Tuning a minibinder against a barstar domain

The starting design is a helical minibinder of 93 residues that rests its first and third helices against a barstar (barnase inhibitor) domain-containing protein from Intrasporangiaceae. Every structure and binding outcome here is computed, not measured.

Target: MRVLNDRVDLDGLIADAVEEGRQVQVIPGRATKQATLEAFSQELNFPEWFGMNLDALADCLDTLARESEGEWEIVWDGIAELRRDDPRAAAGIESILRELNDEHPKVHVTLINR

Starting design: NTEREFLKKLVRAFRNFKRSGSKNALDLFKEALKEFLENGIDPEIFKKFVEKVPKAFGLSSSTAQEFYKAFQEFFKEHRDEREERRKERRERR

Binder helix 1 lies along an acidic target helix. Its R4 pairs with target D16, K8 with target D9, and R12 and R15 with target D11. Between these charges, binder L7 covers target A15 and E19, and binder V11 covers target D11, I14 and A15. Binder K18 reaches target Q25 and E43. From helix 3, V53 and F57 touch target V18 and I14 respectively, while A56 hydrogen-bonds to target V24, backbone to backbone. Mutations always refer to the binder.

Round 1 tries F57L+A70L, which is predicted to bind better than the start. Leucine 57 only grazes target I14, V24 and Q25, position 70 in helix 4 makes no lasting contact, and binder K18 loses its salt bridge to target E43. The contacts don't explain the gain, but both mutations carry forward.

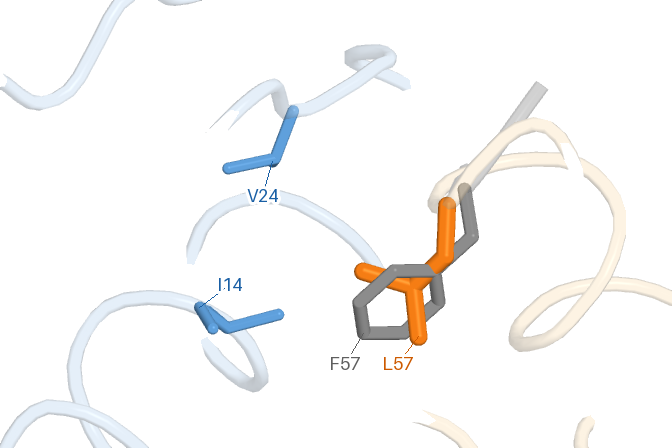
F57L beside target I14 and V24, with the old side chain gray, the new one orange and target residues blue. Here and below, any dashes link polar atoms that lie close in one sampled model; only those that persist from model to model count as bonds in the text.

Round 2, K18R+L57N, comes out as likely much looser than the running best. The model cannot place the binder reliably. A polar asparagine may suit the greasy target I14 and V24 poorly, though K18R could share the blame.

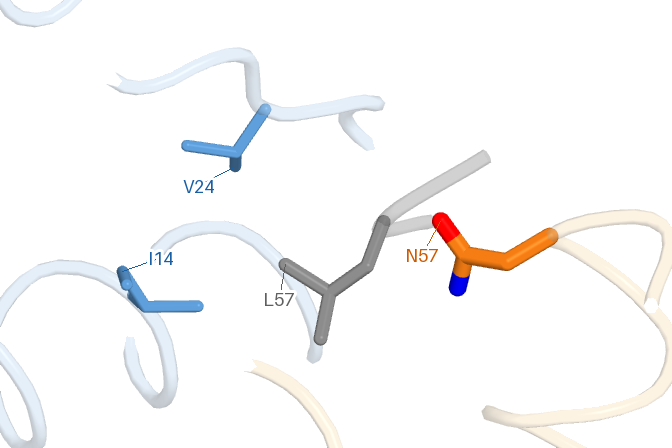
L57N near target I14 and V24, with the variant laid onto the earlier pose.

Once E3Y+E83G is introduced in round 3, the predicted binding tightens. Binder E3 had no regular partner, whereas tyrosine hydrogen-bonds to target E19. Binder F49 also settles against that glutamate, while V53 eases off target V18. Shedding negative charge near an acidic surface plausibly helps, though G83, which makes no stable contact, may contribute. Both stay.

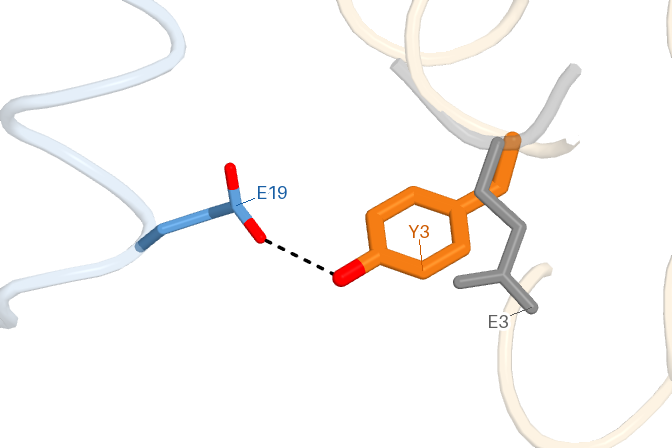
E3Y beside target E19.

Per the model, round 4's R12K+F75A probably enhances recognition of the target. Lysine still leans on target D11 but lacks arginine's salt bridge, and binder K8 stops packing against that aspartate. Position 75 has no steady contact either way. The pair joins the running best, with no clear explanation in the contacts.

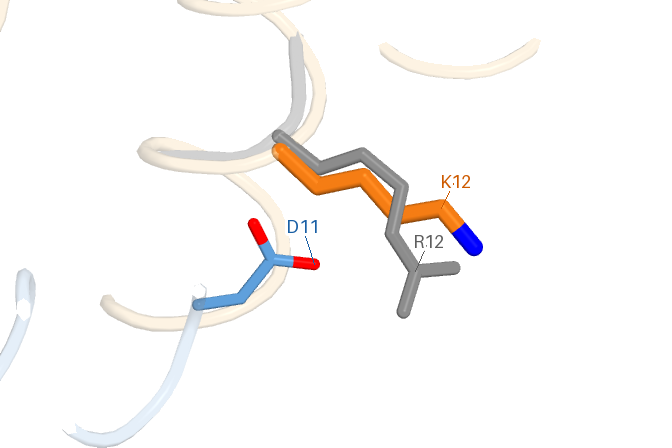
R12K beside target D11.

When introduced in round 5, A56G+Y68L impairs modelled binding. Glycine keeps the backbone bond to target V24, and position 68 stays off the interface. Binder K52 gains contacts with target V18 and E19, but binder K12 and F49 let go of target D11 and V18. Flexible glycine may destabilize helix 3.

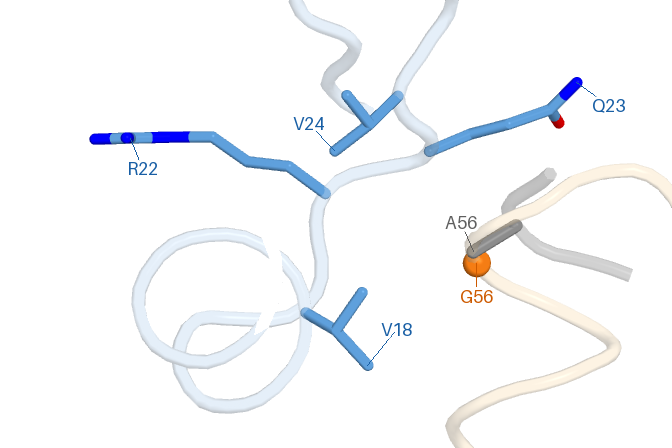
A56G among target V18, R22, Q23 and V24.

With L7A+A56G in round 6, binding is expected to fall sharply. The short alanine hardly reaches target A15, where leucine fitted closely. The bond to target V24 survives, but binder K12 loses target D11, and binder F49 and K52 lose target V18, suggesting that both helices sit less snugly.

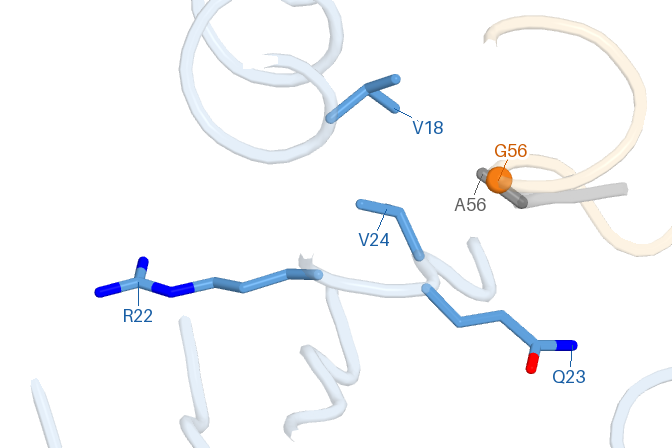
A56G with target V18 and R22 through V24.

In terms of predicted binding, round 7's V53L+A56G is inferior to the running best. The larger leucine does meet target V18, and binder R4 and K8 gain packing. However, binder L7, K12 and R15 lose theirs on target A15, D11 and L10. Filling one gap may disturb the fit elsewhere.

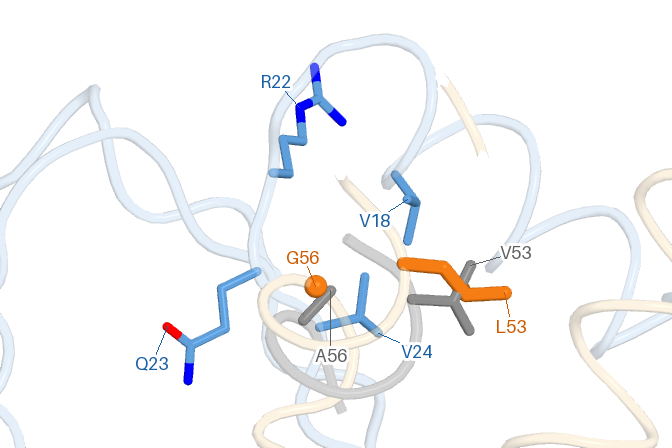
V53L and A56G facing target V18, R22, Q23 and V24.

Round 8 brings L7V+V53M, and the computed outcome is a far looser binder. Valine still touches target A15 and methionine rests on target V18, while binder K52 loses its hydrogen bond to that residue's backbone. These modest changes don't account for so large a drop.

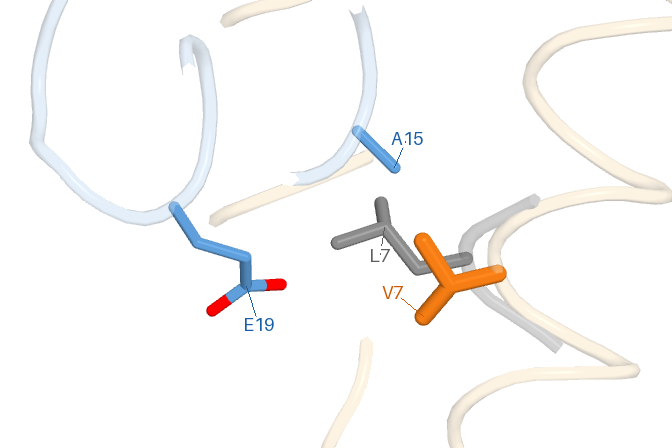
L7V beside target A15 and E19.

Once Y3E+L7A goes in for round 9, the binder becomes weaker in the model. Restoring glutamate removes the hydrogen bond and packing with target E19, and puts like charges near each other. Alanine again only brushes target A15, so either mutation could be responsible.

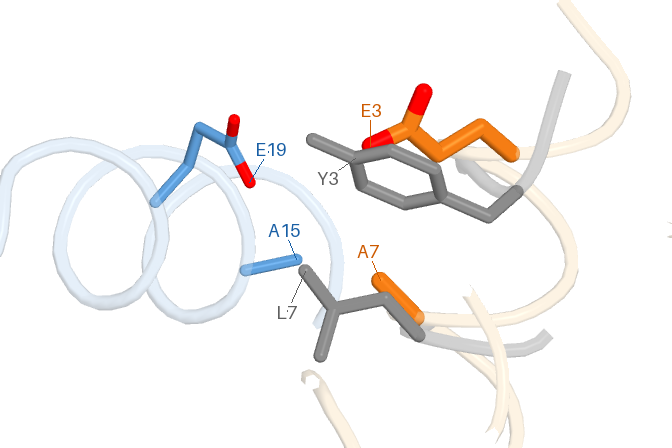
Y3E and L7A opposite target A15 and E19.

According to the model, L7F+L57Q in round 10 probably impairs recognition severely. No dependable pose emerges. The ring may be too bulky to sit over target A15, and glutamine puts a polar group beside a hydrophobic patch.

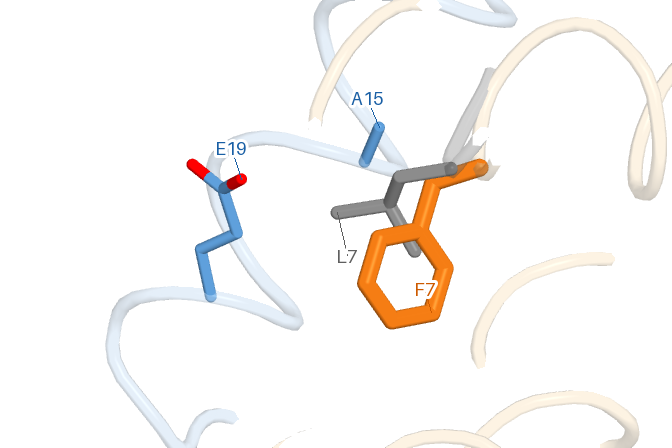
L7F beside target A15 and E19.

Introduced in round 11, L7K+A56G reduces predicted binding. Lysine trades packing on target A15 for a salt bridge with target E19, while binder Y3 loses its hydrogen bond to that same glutamate. The new charge may simply displace a useful partner. A56G is suspect too, although untested on its own.

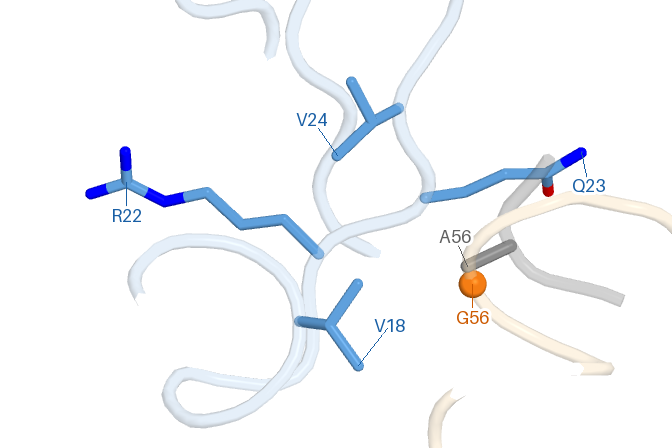
A56G near target V18, R22, Q23 and V24.

For round 12's Y3R+L57K, binding is expected to decrease greatly. Arginine pairs with target E19, but lysine 57 finds no stable partner and the binder shifts. Helix 3 gives up contacts at F49, K52 and A56, including the backbone bond to target V24. As with asparagine and glutamine, the likely lesson is that position 57 should stay nonpolar.

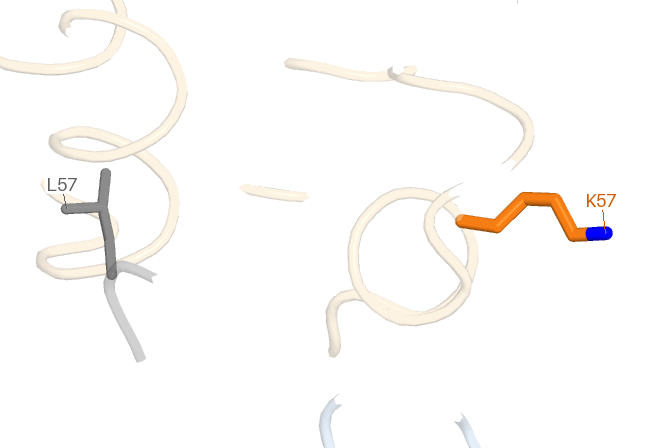
L57K with the old binder laid onto the new pose and no target residue close enough to draw.

Round 13's N1S+R15H makes the binder superior to the running best in predicted binding. Histidine gives up arginine's salt bridge to target D11 and its contact with target L10, keeps target I14 and adds V26 on the target's strand. Binder R19 now hydrogen-bonds to the backbone of that valine, and binder R4 gains a salt bridge to target E19. The compact ring may let helix 1 approach the strand. S1 has no regular contact, though its effect isn't separated out. Both mutations are kept.

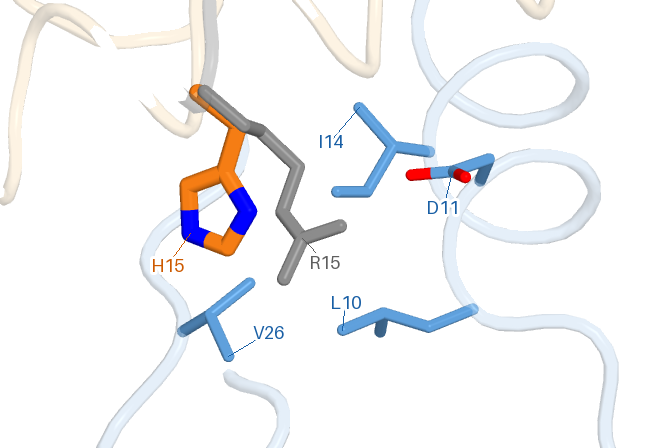
R15H among target L10, D11, I14 and V26.

The prediction for L7W+A56H, in round 14, is a much looser binder, with no trustworthy placement. Both mutations add bulk where the chains come close, over target A15 and E19 and at the backbone bond to target V24, so crowding is a reasonable guess.

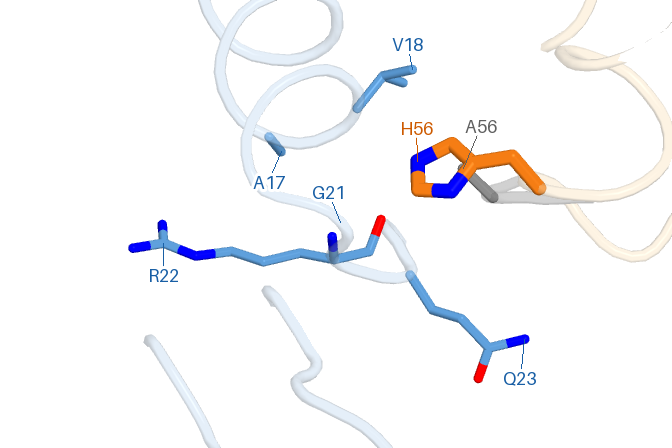
A56H near target A17, V18, G21, R22 and Q23, with the variant laid onto the earlier pose.

With L7F+R19E in place for round 15, modelled binding becomes far weaker, and again the pose is uncertain. Binder R19 had bonded to target V26, rested on target P28 and paired with target E43. Glutamate would presumably repel E43, though L7F may do its own damage.

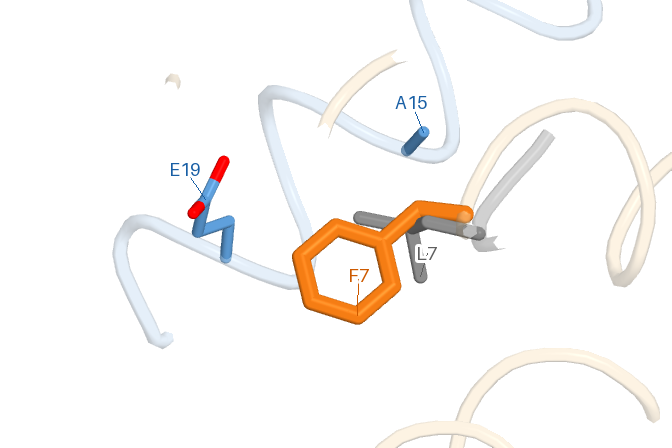
L7F opposite target A15 and E19.

Per the model, round 16's R4L+K12V probably harms recognition badly. Leucine touches target E19 but cannot replace arginine's salt bridges to target D16 and E19. The binder shifts, bringing its V12 onto target I14 and A15 and its L7 onto target V18. The new greasy contacts seem a poor substitute for charges that may hold the helix in register.

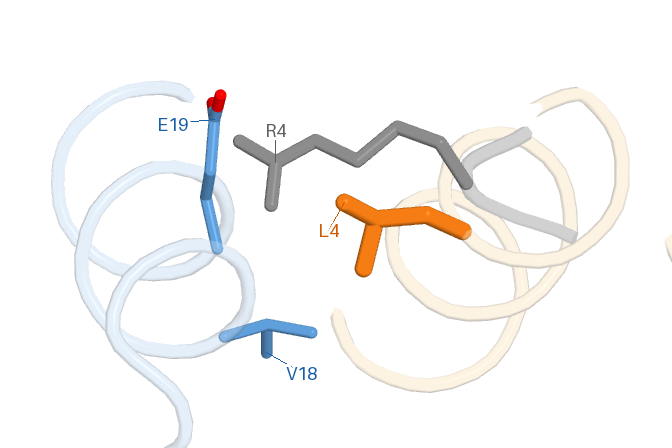
R4L near target V18 and E19, with the old binder laid onto the new pose.

When introduced in round 17, F49Q+G58R strongly impairs predicted binding. Arginine 58, in a loop, gains a hydrogen bond to target Q23 and lies against target Q25. But glutamine 49 scarcely reaches target V18 and E19, which phenylalanine covered, and binder R4 loses its salt bridge to the latter. Losing the aromatic cover may outweigh the additions.

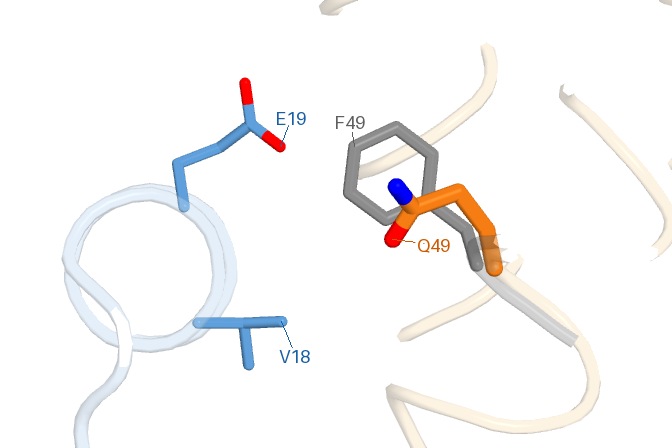
F49Q beside target V18 and E19.

The best design overall is the one from round 13, predicted to bind far better than the start. It carries N1S+E3Y+R12K+R15H+F57L+A70L+F75A+E83G.

Final design: STYREFLKKLVKAFHNFKRSGSKNALDLFKEALKEFLENGIDPEIFKKFVEKVPKALGLSSSTAQEFYKLFQEFAKEHRDERGERRKERRERR

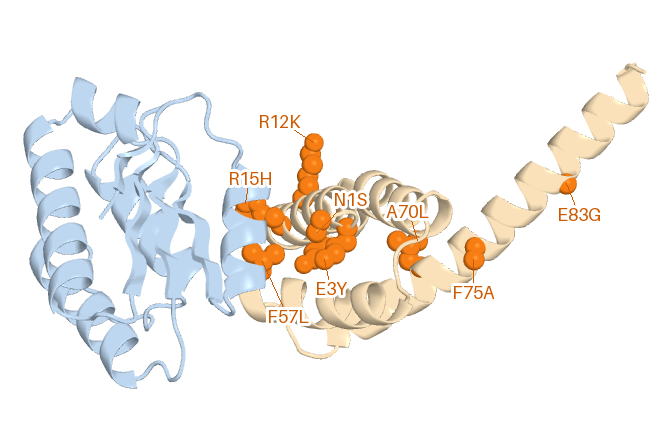
The final complex, with the target pale blue, the binder pale orange and side chains that differ from the start as orange spheres.

Because mutations came in pairs, preferences at single positions remain inferences. The predictions favor a hydrophobic center, with binder L7 and V11 over target A15 and I14, binder F49 and V53 on target V18, and a nonpolar leucine at 57. Around it they favor positive charges: binder R4 for target D16 and E19, K8 for target D9, and K18 and R19 for target E43. Binder Y3 adds a hydrogen bond to target E19, a compact H15 spans target I14 and V26, and binder R19, K52 and A56 hold the target's backbone. The salt bridges to target D11 appear dispensable.

The predictions disfavor replacing binder L7 with anything tried here, whether smaller, larger or charged. They also argue against glycine or bulk at 56, larger side chains at 53, polar ones at 49 or 57, and removing the positive charge at 4 or 19, even when a variant picks up new contacts elsewhere.